Side chain swaps in a minibinder for bacterioferritin

Target, the iron storage protein bacterioferritin: MKGDPKVIDYLNQALTNELTAINQYWLHYRVLHHWGVRKLAEYERHESIDEMKHADTLSERVLFLDGLPNFQAIHKLKVGETVEEILKADLALEMEAIPLLKDAIAHCETVRDYVSREIFERILESEEEHVDFLETQFDMIERMGLQNYVQLQSEPAGED

Starting binder, 64 residues: GIQELIDELRRLAEDPDGSIEEAMQVVLKLIMLDWNGEMTPEQFQEVEDLMDKVLEKEMKRRKQ

Predicted starting complex, target first:
Amino acid sequence: MKGDPKVIDYLNQALTNELTAINQYWLHYRVLHHWGVRKLAEYERHESIDEMKHADTLSERVLFLDGLPNFQAIHKLKVGETVEEILKADLALEMEAIPLLKDAIAHCETVRDYVSREIFERILESEEEHVDFLETQFDMIERMGLQNYVQLQSEPAGED
Amino acid sequence: GIQELIDELRRLAEDPDGSIEEAMQVVLKLIMLDWNGEMTPEQFQEVEDLMDKVLEKEMKRRKQ
């Protein structure tokens, strides 16, 4: 099916954000795992996998619309050197992605591409849930202090 | 192929001047292949081990 060129462009821009997130969250998973902060490390691993699902959906839609998925473009990764820096870098990435998704949804409505709109809406919901998680972590750090937060996140996640 | 990507990651991990950005682009391709079920557990374990080496090198560089 021939798709709207701007919808295809939005799908590829979102795909770039997802590929960046896959890689950054997997990197942070390995860093946290190395430090023994394993509960938070498992969260990063699961988020990376969720972004893989988004990338797959976006690339399939681009192909369906007779576009070419761009797997080669990623943004610069931010490597956190502390637990707090990791959380800040992840939040920044999510907050940068959200306006693009909102603009894509608005454009899909204008051109009546409802299937692409629904894809962007599901991804937006997932990213907002991730933002909510990250903001909750900062609230916990403020309440209990960084050392207690890191100890909490170093305990087993209810066992492998 | 997968082995060629693993060999490239190993080269980047062992290169003292290897770029973490270049290594992570190779890692991205490998983790997507693993998610698609195209890698053995042994191959992916090597990828994770090489990723840890890349990270260790980068953290040492930042201390200098």

The site is mostly helical. The binder's second helix lies along target residues L19, I22, N23 and M52, its third faces R30 and V31, and both reach W26 and L27. No binding was measured; every structure and outcome here is a computed prediction. Each design is compared with the parent sequence, the best one so far.

The first design swaps L to M at position 55, where the binder's leucine rests against target L27, R30 and V31. Does this give the target a stronger partner?

Prediction: No, a much weaker one, with no reliable placement on the target. Methionine is also nonpolar, so leucine's branched shape probably matters.

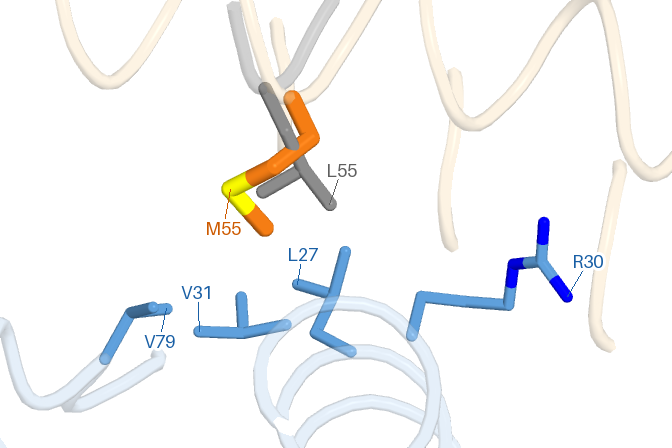
L to M at position 55 beside target L27, R30 and V31, with the old side chain gray, the new one orange and the target blue. The close-ups each come from a single predicted structure, whose polar contacts are dashed; only those that persist from model to model count as bonds in the text.

Binder W35 lies against target I49, M52 and K53. With W to V at position 35, is binding tighter or looser?

Prediction: Far looser. The model cannot settle on a complex, perhaps because valine is too short to cover this patch.

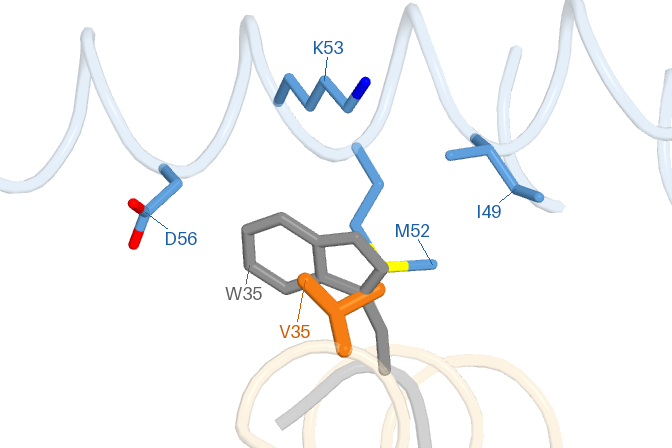
W to V at position 35, with target I49, M52, K53 and D56.

Binder K29 only grazes target Q72. Is K to N at position 29 an upgrade?

Prediction: No, a downgrade, and the binding arrangement becomes uncertain. So faint a contact hardly explains this, though asparagine is less suited to helices than lysine.

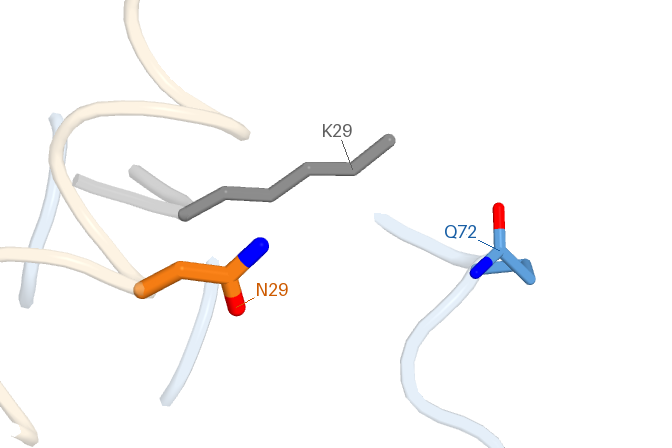
K to N at position 29, with target Q72.

Swapping K to R at position 29 keeps the positive charge near target Q72. Is binding stronger or weaker?

Prediction: Weaker. The arginine makes no consistent contact with the target, and binder I31 loses target I22. Arginine suits helices, so neither charge nor helix preference alone seems to explain the preference for lysine.

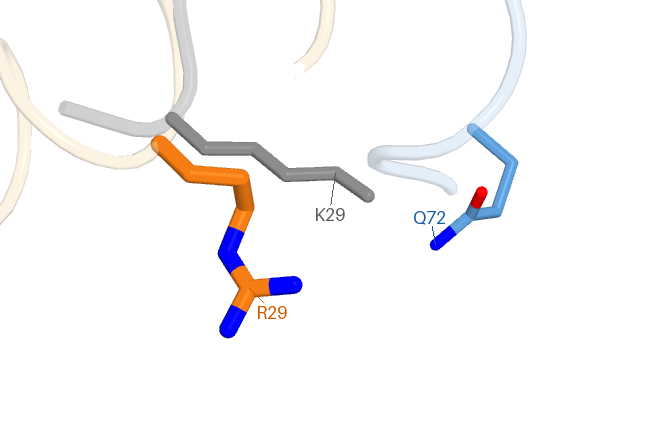
K to R at position 29, with target Q72.

Binder F44 sits against target W26. Would binding suffer with F to A at position 44?

Prediction: Yes, severely, and no dependable complex emerges. Alanine's methyl group probably cannot replace a ring against the broad tryptophan surface.

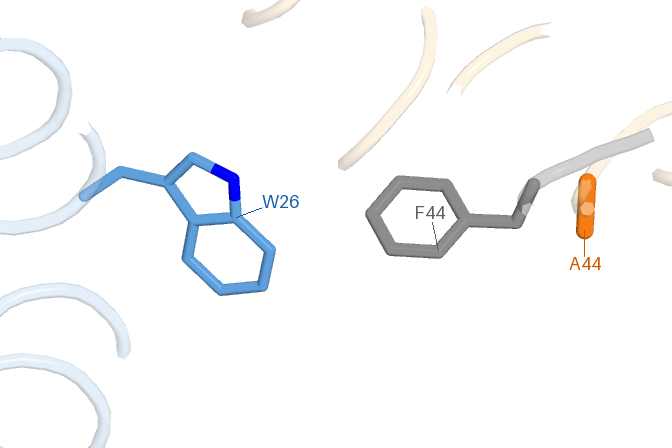
F to A at position 44, with target W26.

Binder M24 touches target N23, L27 and L77, and also forms a backbone hydrogen bond with N23. Does M to V at position 24 make a stronger partner?

Prediction: No, a far weaker one, whose position is uncertain. Valine likely lacks the reach to span those three residues.

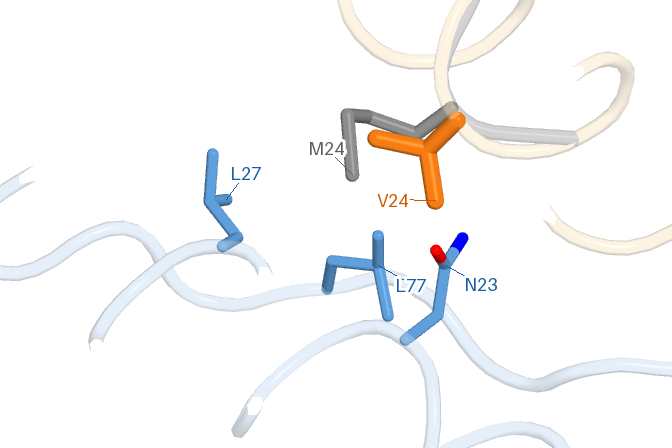
M to V at position 24, laid onto the earlier design's pose, with target N23, L27 and L77.

This design combines K to E at position 29, near target Q72, with D to N at position 52, where the binder's aspartate forms a salt bridge with target R30. Tighter or looser?

Prediction: Much looser, with no trustworthy docking. Neutral asparagine cannot form that salt bridge, but this design alone cannot divide the blame between the swaps.

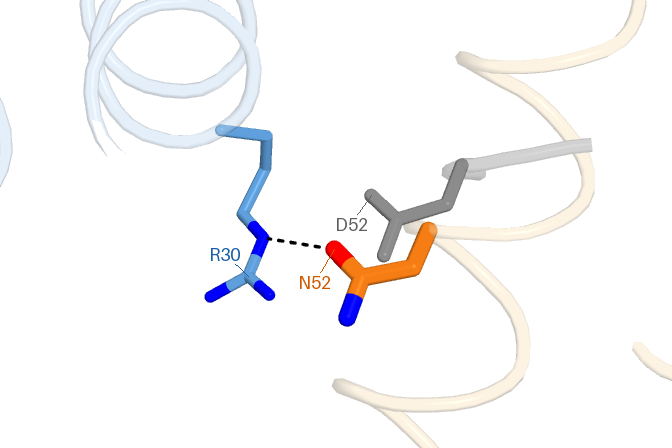
D to N at position 52, with target R30.

Binder M32 nestles against target I22 and M52. Is M to S at position 32 an upgrade?

Prediction: No, a large downgrade that leaves the complex poorly defined. Small, polar serine presumably leaves these nonpolar side chains uncovered.

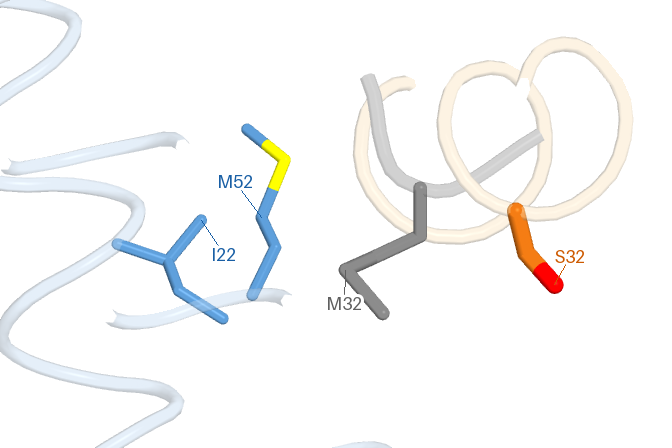
M to S at position 32, with target I22 and M52.

Next come L to E at position 28 and E to P at position 48. Binder L28 contacts target L19, I22 and N23, while E48 pairs with the charge of target R30. Stronger or weaker?

Prediction: Far weaker, without a convincing placement. Either swap could be responsible: one puts a charge against a largely nonpolar patch, and the other removes a salt bridge and may bend the third helix.

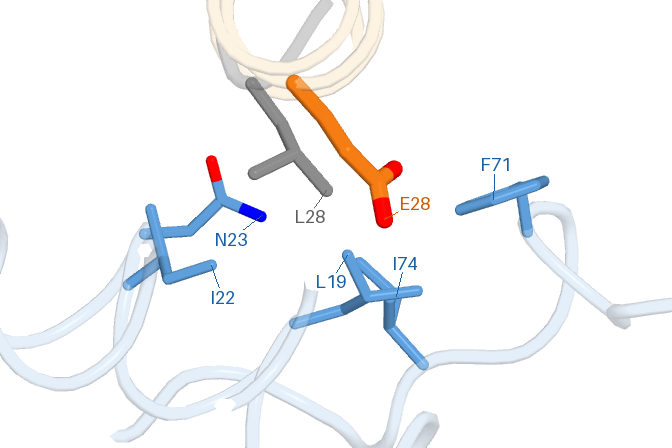
L to E at position 28, with target L19, I22, N23, F71 and I74.

Now K to E at position 29 is made alone, reversing the charge that brushes target Q72. Would binding suffer?

Prediction: Yes, and the docking is again uncertain, for reasons the contacts do not reveal. The loss is smaller than when D to N at position 52 accompanies it, suggesting that the aspartate's salt bridge contributes.

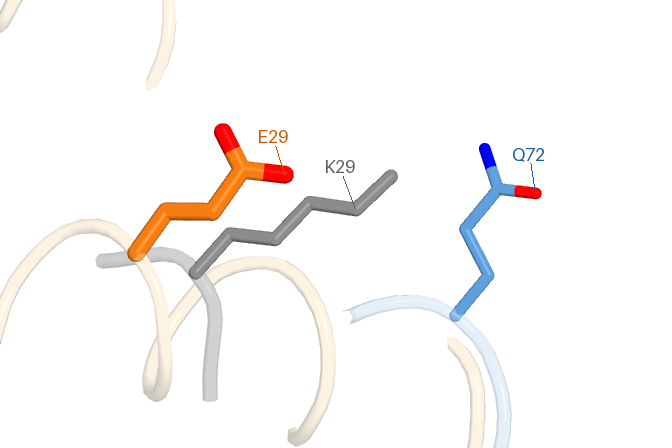
K to E at position 29, with target Q72.

Binder M51 meets target W26, L27 and R30. Does M to P at position 51 give the target a stronger partner?

Prediction: No, a much weaker one, with no reliable fit. Proline lacks the backbone NH that a helix needs, so it probably distorts the third helix besides giving up methionine's reach.

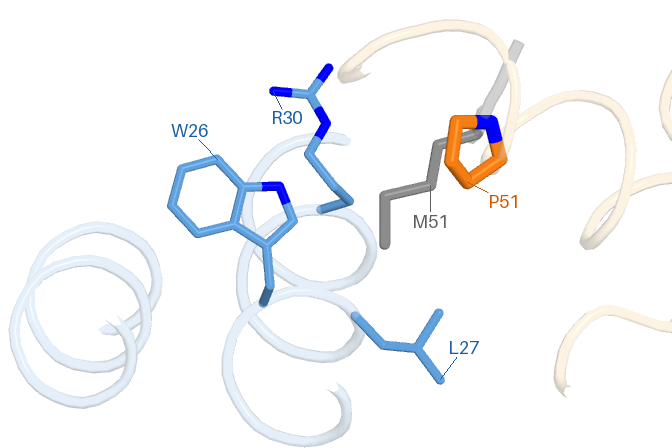
M to P at position 51, laid onto the earlier design's pose, with target W26, L27 and R30.

Binder W35, against target I49, M52 and K53, is still in place. Is the design with W to F at position 35 tighter or looser?

Prediction: Tighter. Phenylalanine keeps all three contacts, although binder Q25 loses target I74. Given the valine result, the patch seems to favor an aromatic ring, with the smaller ring perhaps fitting more easily. This becomes the parent sequence.

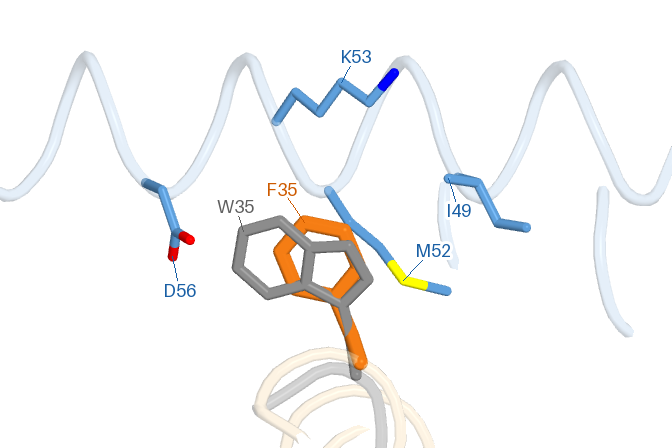
W to F at position 35, with target I49, M52, K53 and D56.

Binder M59 only skims target V31, V79, G80 and E81. Is M to F at position 59 an upgrade?

Prediction: Yes, an upgrade. The ring settles against target V31, H34 and W35, where a flat, nonpolar face plausibly fits better than a flexible chain. Binder I20 gains target L27, and binder V27 and E48 gain target W26, while binder M51 loses target L27 and R30. The swap joins the parent sequence.

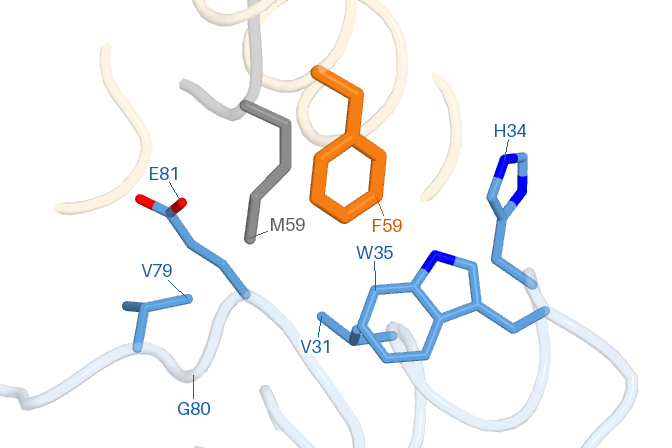
M to F at position 59, with target V31, H34, W35, V79, G80 and E81.

This design swaps I to L at position 31 and M to L at position 32. In the parent sequence, binder I31 touches target I22, W26 and M52, and binder M32 touches target M52. Stronger or weaker?

Prediction: Stronger. Binder L31 keeps target W26 and M52, L32 now meets target F71, and binder F35 trades target I49 for D56. Leucine suits both helices and nonpolar surfaces, which may help, but neither swap can be credited separately. Both enter the parent sequence.

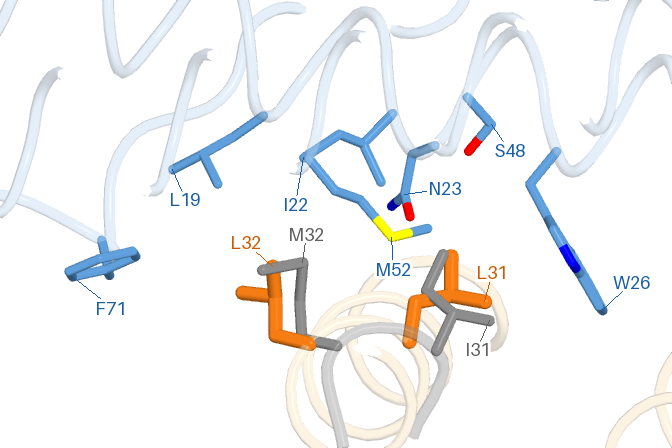
I to L at position 31 and M to L at position 32, with target I22, W26, M52 and F71 among the residues drawn.

Binder L31 now rests on target W26 and M52. Would binding suffer with L to F at position 31?

Prediction: Yes, greatly. The ring adds target I22 and binder V47 gains target W26, but binder L28, F35 and F44 lose target I22, K53 and W26, respectively. Phenylalanine probably crowds a space that accepts isoleucine or leucine, displacing its neighbors.

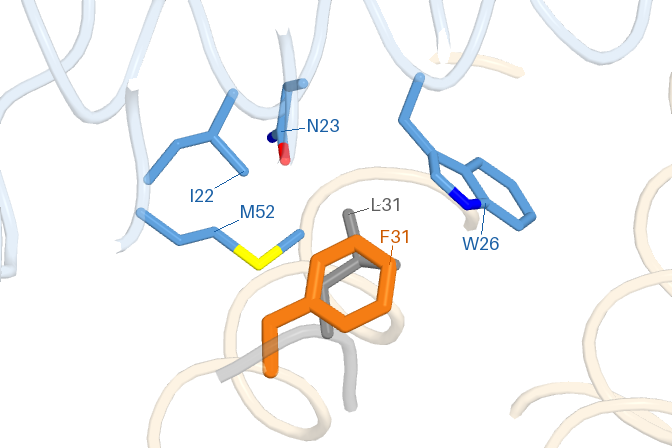
L to F at position 31, with target I22, N23, W26 and M52.

Binder I20 leans on target L27. Does I to L at position 20 make a stronger partner?

Prediction: No, a roughly equivalent one. Leucine keeps that contact, suggesting that either shape serves. Binder L31 gains target I22, while binder M24 loses target W26 and F59 loses target H34. The parent sequence stays as it is.

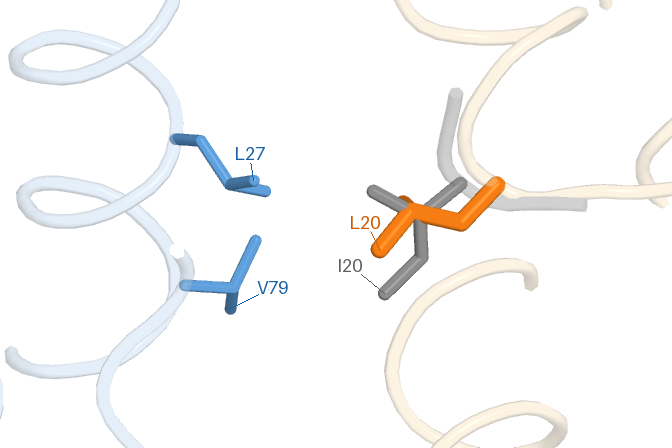
I to L at position 20, with target L27 and V79.

The best design overall carries L31, L32, F35 and F59. It is predicted to bind far better than the starting binder, with a confidently modelled interface.

Final binder: GIQELIDELRRLAEDPDGSIEEAMQVVLKLLLLDFNGEMTPEQFQEVEDLMDKVLEKEFKRRKQ

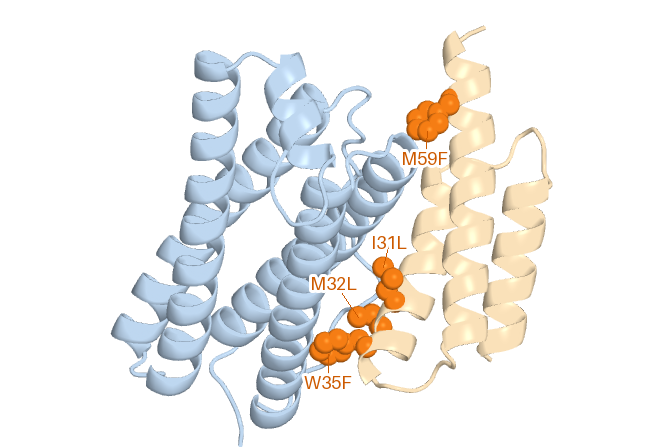
The final complex, with the target pale blue, the binder pale orange and side chains that differ from the start as orange spheres.

For this target, the predictions favor a well-fitted nonpolar surface centered on its W26. On the binder's second helix, that means a long methionine at 24, leucine at 28, the leucine pair at 31 and 32, and phenylalanine at 35 against target M52 and K53. On the third, it means phenylalanine at 44 and methionine at 51 against target W26, leucine at 55, and phenylalanine at 59 against target V31, H34 and W35.

The favored design also keeps binder E48 and D52 paired with target R30, and binder R62 with target E81, though none of these was changed alone. Lysine is preferred at 29 for unclear reasons, while 20 accepts isoleucine or leucine. The predictions argue against small side chains at 24, 32, 35 or 44, a bulky ring at 31, methionine at 55 and proline within the third helix.